Student: The target is the sulfur carrier subunit of molybdopterin synthase from Chloracidobacterium, and the site spans strands, neighbouring loops and a bit of helix. The binder is a nanobody.

Target sequence: MTVSTRLDIAVFGQCRALIGQPTASVQVSVPTTAAAVLAAVCRQYPQLAPFEGSLLVAVNEEYARPDTPIRAGDDVAVFPPIAGG

Starting nanobody: QVQLVESGGGLVQAGGSLRLSCAASGLTFSTYTMAWFRRAPGKEREFVAAISSSGDSTYYADSVKGRFTISRDHAKNTVSLQMNSLRPEDTAVYYCAAVERPSRNFVRMANFYDYWGQGTRVTVSA

Backbone model:
Amino acid sequence: MTVSTRLDIAVFGQCRALIGQPTASVQVSVPTTAAAVLAAVCRQYPQLAPFEGSLLVAVNEEYARPDTPIRAGDDVAVFPPIAGG
Amino acid sequence: QVQLVESGGGLVQAGGSLRLSCAASGLTFSTYTMAWFRRAPGKEREFVAAISSSGDSTYYADSVKGRFTISRDHAKNTVSLQMNSLRPEDTAVYYCAAVERPSRNFVRMANFYDYWGQGTRVTVSA
């Protein structure tokens, strides 16, 4: 059983610059996965779509795997990897 | 351009104290969250402490709680890290980091910070 909900996803670095705001708001059915949330963010904000393959997701301040579960109320962020150094 | 310059590193005996300082220029200091991270030889960069732009909220890694204190000085555009009861495992290069008005939920992640200093070395001898 899934429930459709609105998630406010924190965006940092170049992602914040590309969409011009500190959060990305997406409608998703929860529970879901980090990969599904990233895909939803890139669909809602096409400026991010070229970077989908390199963007990272964090859930509750931990790096997520693509299959990491996301539920309503989780703190989620999408951001680019740290450039070397 | 934003510059962060750390100072105050050095060699200290276990149990001793050091105070690190980070001078920030080229930014509106009052709107930035400031943080300290460290990297020990052969390890990944780890969070040490952060302080909100207002100074009202401070955050610490569990390994340093009660021993380290972060503070900021609006007049001097500096953030400081007072390190007491130092241990050999605190040996690392310490980096100052900054980001303008970040989400408060992710201050412990290095990816959230846009600007970084070059670091100051702290060595704690047994």

Tutor: All structures and binding outcomes here are computed, not measured. Numbering is sequential along each chain, with no antibody scheme. The nanobody starts out using its CDR3 loop to meet the target's hydrophobic Ala10, Phe12 and Phe79, along with Tyr63 and the charged Arg16, Glu61 and Asp75. Each variant is compared with the running best.

Student: Does Ser103Val/Met109Gln/Phe112Lys/Asp114His, all in CDR3, hurt or help binding?

Tutor: It is predicted to hurt. Originally, Met109 lies against the target's Ala58, Glu61, Tyr63 and Phe79, and Phe112 against its Phe12. Polar replacements may suit that largely hydrophobic surface poorly, but the variant cannot be placed reliably, and no swap can be blamed individually.

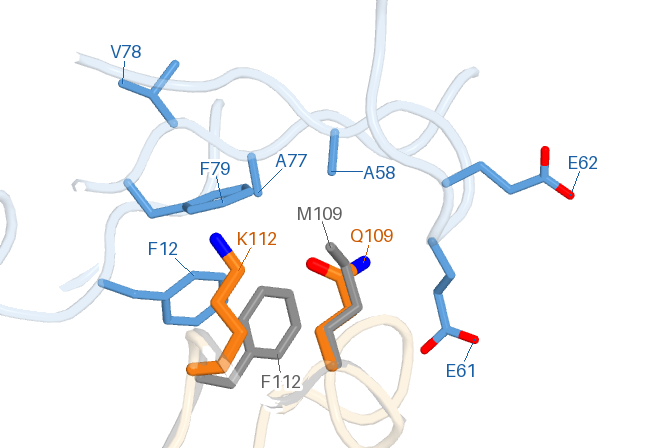
Met109Gln/Phe112Lys is laid onto the earlier pose near target Phe12, Glu61 and Phe79, with old side chains gray, new ones orange and target residues blue. Dashes in these pictures mark polar contacts in a single prediction; the text follows the consensus of the predictions, so the two can differ.

Student: What is your verdict on Ser103Ala/Arg108Phe/Asn111Phe/Phe112Trp?

Tutor: A predicted hindrance, with no dependable pose. It removes Arg108, which forms a salt bridge with target Glu61, and Asn111, which hydrogen-bonds to target Tyr63 and the Pro80 backbone. Phenylalanine side chains can do neither job, though the other swaps may also matter.

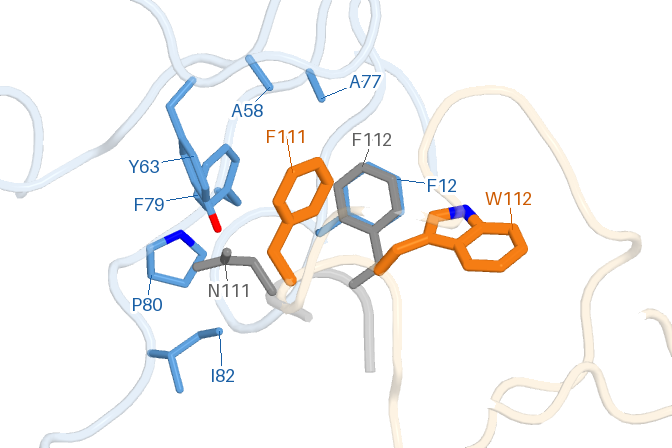
Asn111Phe/Phe112Trp is shown with target Phe12, Tyr63, Phe79 and Pro80.

Student: Would Phe112Trp alone be a step backward?

Tutor: Yes, modelled binding worsens. The larger ring may not fit where phenylalanine meets target Phe12, although the new geometry is too uncertain to confirm that.

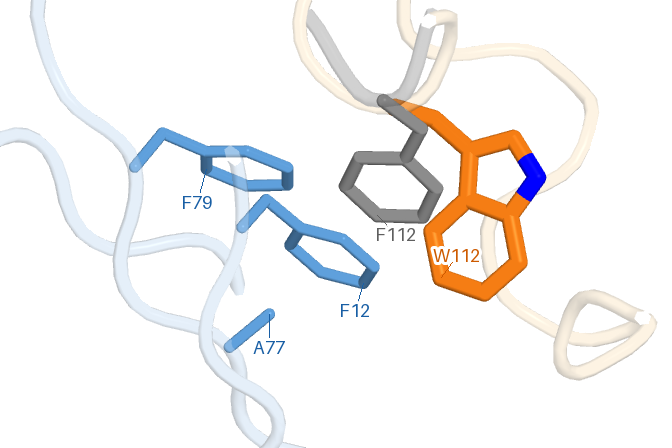
Phe112Trp is shown with target Phe12, Ala77 and Phe79.

Student: Is Asp114Tyr deleterious?

Tutor: Yes, it is predicted to be. Asp114 only grazes target Gly13, and the variant has no trustworthy placement, so the contacts do not explain the loss.

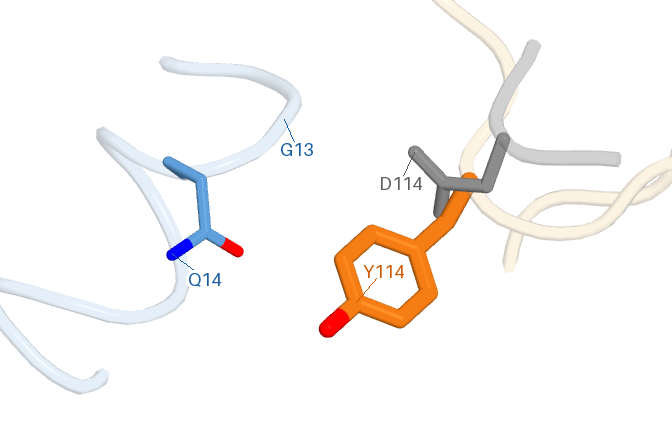
Asp114Tyr is shown with target Gly13 and Gln14.

Student: What does Asp114Ile do to the interaction?

Tutor: It loosens the computed interaction and leaves the pose unsettled. Both aromatic and branched hydrophobic replacements lose here, suggesting that aspartate's charge or small size matters.

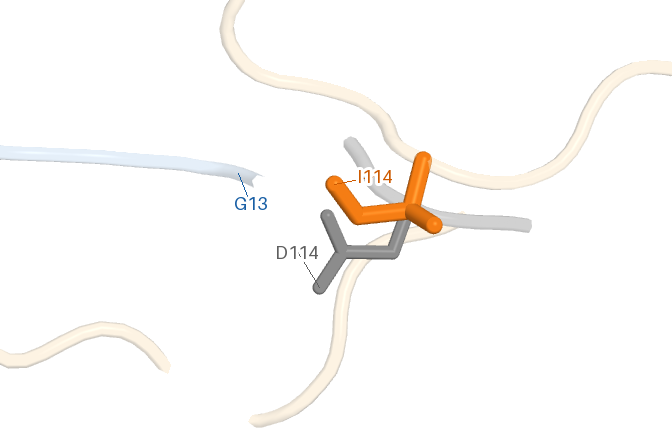
Asp114Ile is shown beside target Gly13.

Student: Does Asn105Asp/Phe106Val/Arg108Lys/Phe112Ser hurt or help?

Tutor: It hurts in the prediction. Asn105 hydrogen-bonds to target Asp75, which an aspartate might repel. Phe106 spreads across the target's Ala10, Phe12, Ala58, Glu61 and the strand from Asp75 to Ala77, more than valine is likely to cover. With simultaneous swaps and no reliable structure, these remain possibilities.

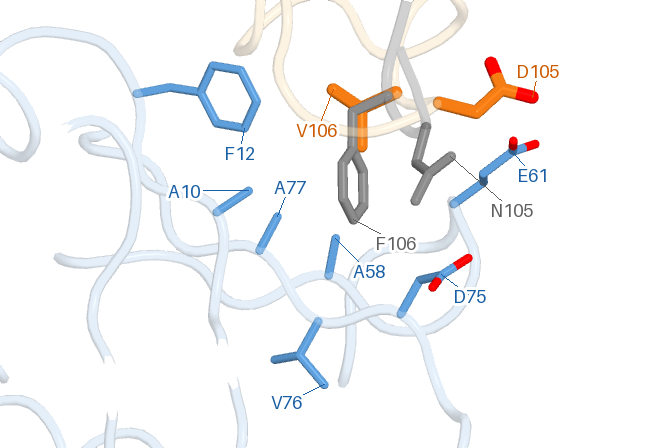
Asn105Asp/Phe106Val is shown with target Ala10, Phe12, Glu61 and Asp75.

Student: And your verdict on Phe112Val?

Tutor: A predicted help, and it becomes the running best. Valine still touches target Phe12. Elsewhere, binder Ala110 gains packing against target Ile82, while binder Phe106 loses its backbone hydrogen bond to target Glu61. The smaller side chain may let the loop settle differently.

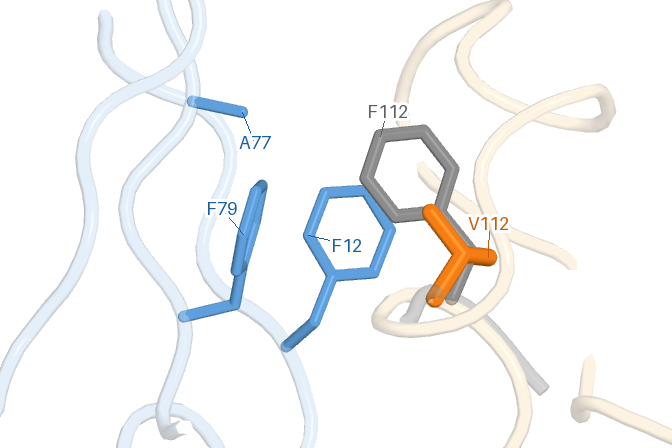
Phe112Val is shown with target Phe12, Ala77 and Phe79.

Student: Would Phe106Met be a step backward from there?

Tutor: Yes, expected binding worsens. The ring's broad contact, including target Phe12, Ala58 and Ala77, gives way to an uncertain pose. In this version of the loop, a flexible methionine may be a poor substitute.

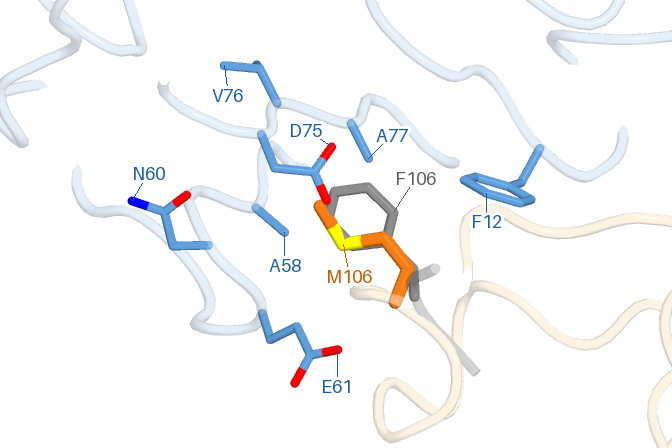
Phe106Met is shown with target Phe12, Ala58, Glu61 and Asp75.

Student: Is Ser103Pro deleterious?

Tutor: Yes, according to the prediction. Serine's hydrogen bond to the target's Pro22 backbone is exchanged for packing against its Ala10, Phe12 and Pro22, while binder Phe106 loses touch with target Ala58. The new packing apparently does not repay those losses.

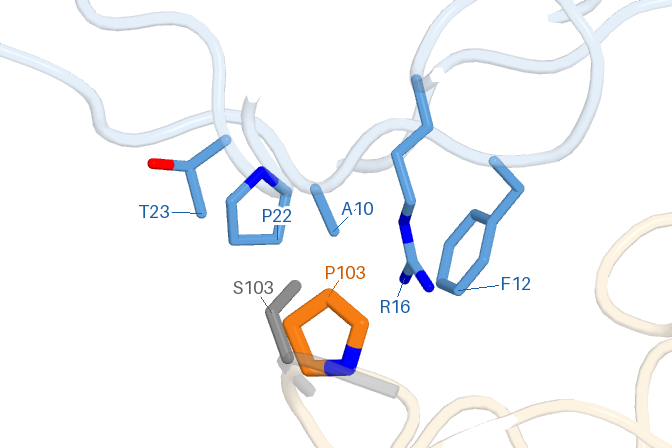
Ser103Pro is shown with target Ala10, Phe12 and Pro22.

Student: What does Asp114Leu do?

Tutor: It loosens the modelled interaction, with no clear placement. The faint contact with target Gly13 again explains little; perhaps aspartate supports the loop's own shape.

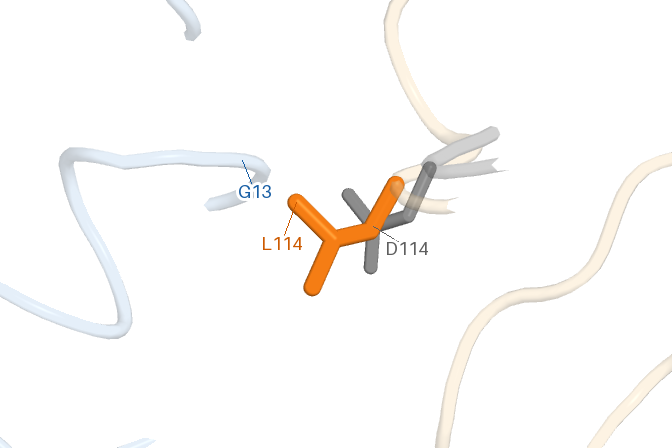
Asp114Leu is shown beside target Gly13.

Student: Does Met109Tyr hurt or help?

Tutor: It hurts predicted binding badly. Methionine can bend to fit among the target's Ala58, Glu61, Tyr63 and Phe79. A broad, rigid ring probably cannot, though there is no credible pose to inspect.

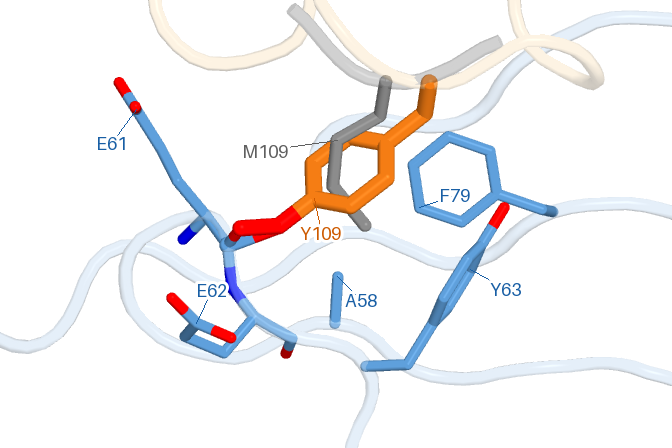
Met109Tyr is shown with target Ala58, Glu61, Tyr63 and Phe79.

Student: How do you judge Val99Tyr/Arg101Lys/Phe106Trp/Asp114Trp?

Tutor: A large hindrance, as computed. Val99 and Arg101, early in CDR3, only brush target Arg16, whereas Phe106 is extensively packed. Bulky aromatics could crowd the interface, and Asp114 is lost again, but the pose is unresolved and the causes cannot be separated.

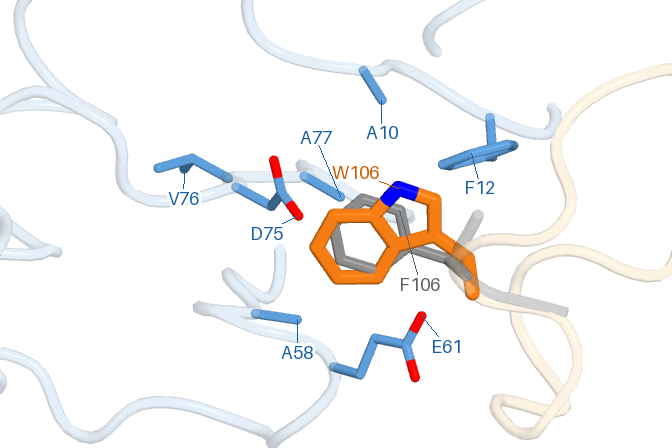
Phe106Trp is shown with target Ala10, Phe12, Glu61 and Asp75.

Student: Would Glu100Asp/Arg104Lys/Phe106Met/Val112Phe be a step backward?

Tutor: No, it is a large predicted step forward and the new running best. Asp100 keeps the backbone hydrogen bond to target Arg16. Arg104's salt bridge to target Asp75 and hydrogen bond to the target's Asp8 backbone become faint contacts with lysine. Met106 covers less than phenylalanine, meeting target Ala10, Phe12 and Asp75, while the restored Phe112 reaches target Phe79 as well as Phe12.

The backbones of binder Val107 and Arg108 now hydrogen-bond to target Glu61. Arg108 trades its salt bridge there for packing, and binder Ala110 leaves target Ile82. A reseated loop could explain why methionine is accepted now after losing alone, but no individual swap earns the credit.

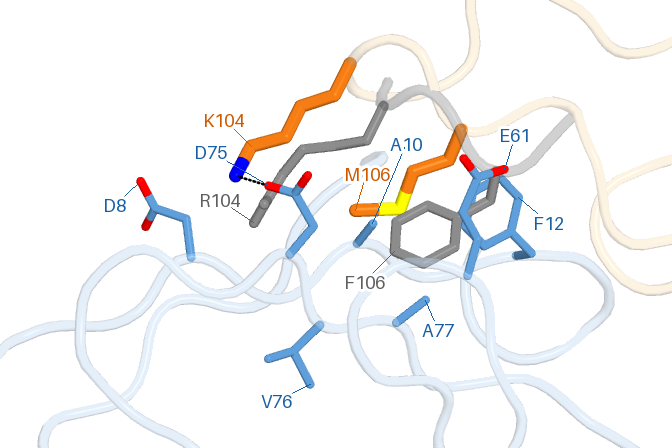
Arg104Lys/Phe106Met is shown with target Asp8, Phe12, Glu61 and Asp75.

Student: Is Ser103Pro deleterious in this background?

Tutor: No, it is predicted to be advantageous, and it is carried forward. Serine here merely rests against target Ala10; proline also reaches the target's Phe12, Pro22 and Thr23, and binder Pro102 gains contact with Phe12. This time serine has no hydrogen bond to the target to surrender, which may explain the reversal.

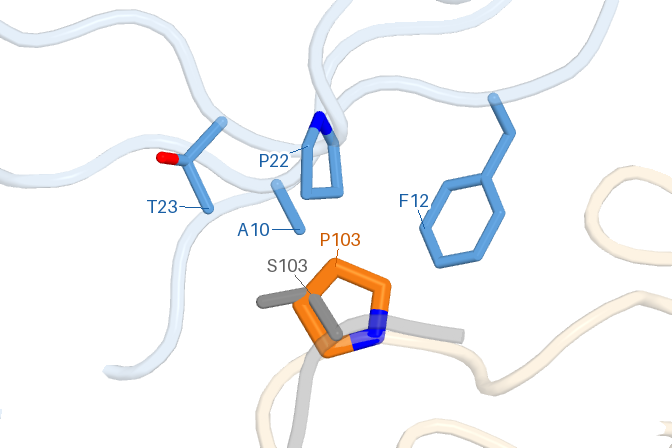
Ser103Pro is shown with target Ala10, Phe12, Pro22 and Thr23.

Student: What does Asp56Gly do to the interaction?

Tutor: Nothing notable; the modelled interaction holds. This CDR2 position has no persistent contact with the target in either form. The running best keeps aspartate.

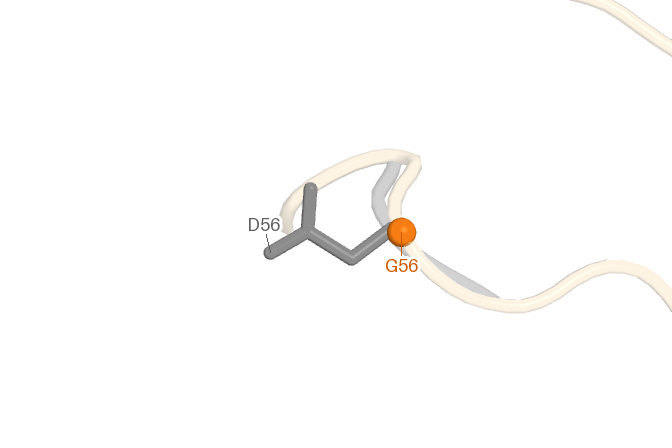
Asp56Gly is shown with no target residue near enough to draw.

Student: Does Asn111Leu hurt or help?

Tutor: It is expected to hurt. Leucine retains packing with the target's Tyr63, Phe79 and Ile82 and adds its Pro81 and Ala83, but forfeits the hydrogen bonds to Tyr63 and the Pro80 backbone. Those bonds seem worth more than extra hydrophobic contact.

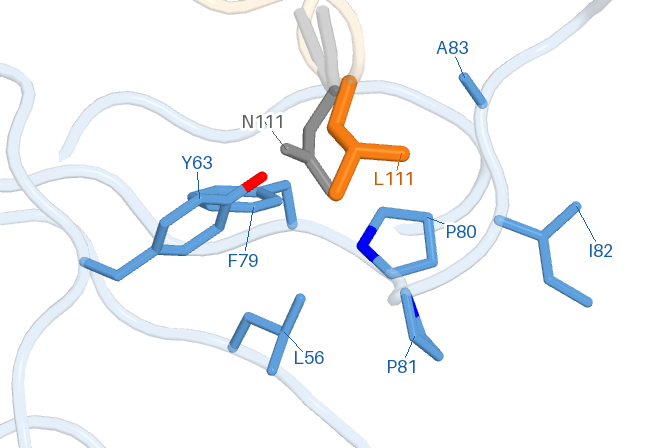
Asn111Leu is shown with target Tyr63, Phe79, Pro80 and Ile82.

Student: Your verdict on Asp100Met: help or hindrance?

Tutor: Neither, really, in the prediction, so Asp100 stays. The hydrogen bond to target Arg16 comes from the binder's backbone and survives, which probably explains the tolerance for such different side chains.

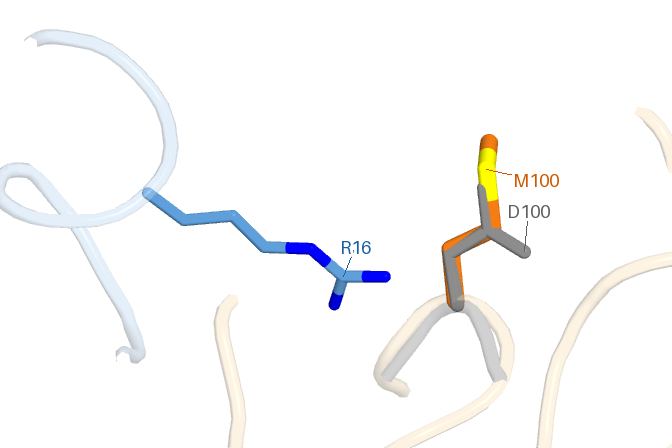
Asp100Met is shown beside target Arg16.

Student: Would Val107Asn be a step backward?

Tutor: No, a step forward in computed binding, and it joins the running best. Both residues make the same backbone hydrogen bond from CDR3 to target Glu61, so the contacts do not account for the gain. Asparagine might favor the local backbone shape.

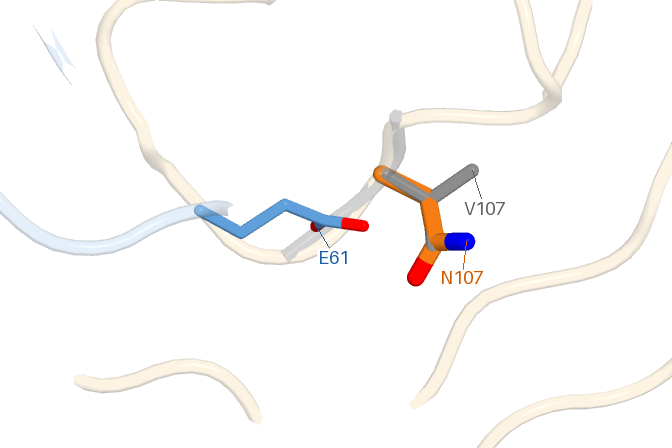
Val107Asn is shown beside target Glu61.

Student: Is Met106Phe deleterious?

Tutor: Yes, it is predicted to be deleterious. The ring picks up target Val76 and Ala77 but leaves Glu61. The binder also loses Lys104's salt bridge to target Asp75, present in the running best, along with Pro102's packing against target Phe12 and Met109's against target Glu62. Phenylalanine, preferred earlier, seems to displace its neighbours in this loop, so methionine stays.

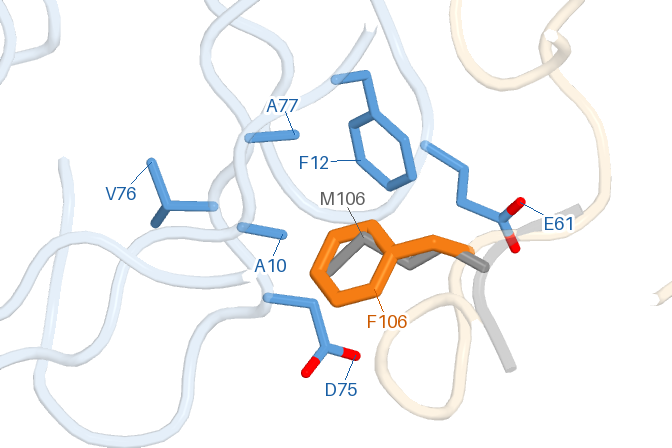
Met106Phe is shown with target Phe12, Glu61, Asp75, Val76 and Ala77.

Student: Which design is best overall?

Tutor: The one carrying Glu100Asp/Ser103Pro/Arg104Lys/Phe106Met/Val107Asn, with position 112 back at phenylalanine. Its predicted binding is far better than the start's, and its interface is modelled with confidence.

Final nanobody: QVQLVESGGGLVQAGGSLRLSCAASGLTFSTYTMAWFRRAPGKEREFVAAISSSGDSTYYADSVKGRFTISRDHAKNTVSLQMNSLRPEDTAVYYCAAVDRPPKNMNRMANFYDYWGQGTRVTVSA

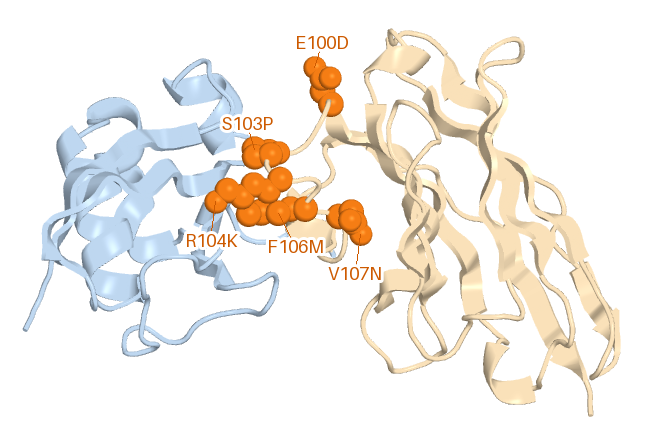
The whole final complex is shown with the target pale blue, the binder pale orange and side chains that differ from the start as orange spheres.

Student: So what does this target want from a binder?

Tutor: The predictions favor a CDR3 that lays well-fitted hydrophobic side chains over the target's aromatic patch. Binder Pro102, Pro103, Met106 and Phe112 gather around target Phe12, while a flexible Met109 meets target Tyr63 and Phe79.

Polar contacts accompany that packing. Binder Asn111 hydrogen-bonds to target Tyr63 and the Pro80 backbone, and a positive Lys104 pairs with target Asp75. The binder's backbone engages target Arg16 from position 100, where the side chain seems to matter little, and target Glu61 from 107 and 108, with asparagine preferred to valine at 107. Outside the loop, framework Arg39 hydrogen-bonds to the backbone of target Gly85.

The predictions disfavor tyrosine at binder position 109, tryptophan at 112, and hydrophobic replacements for Asn111 or Asp114. At 103 and 106, they favor proline and methionine only with suitable neighbours, so those choices need judging together with the rest of the loop.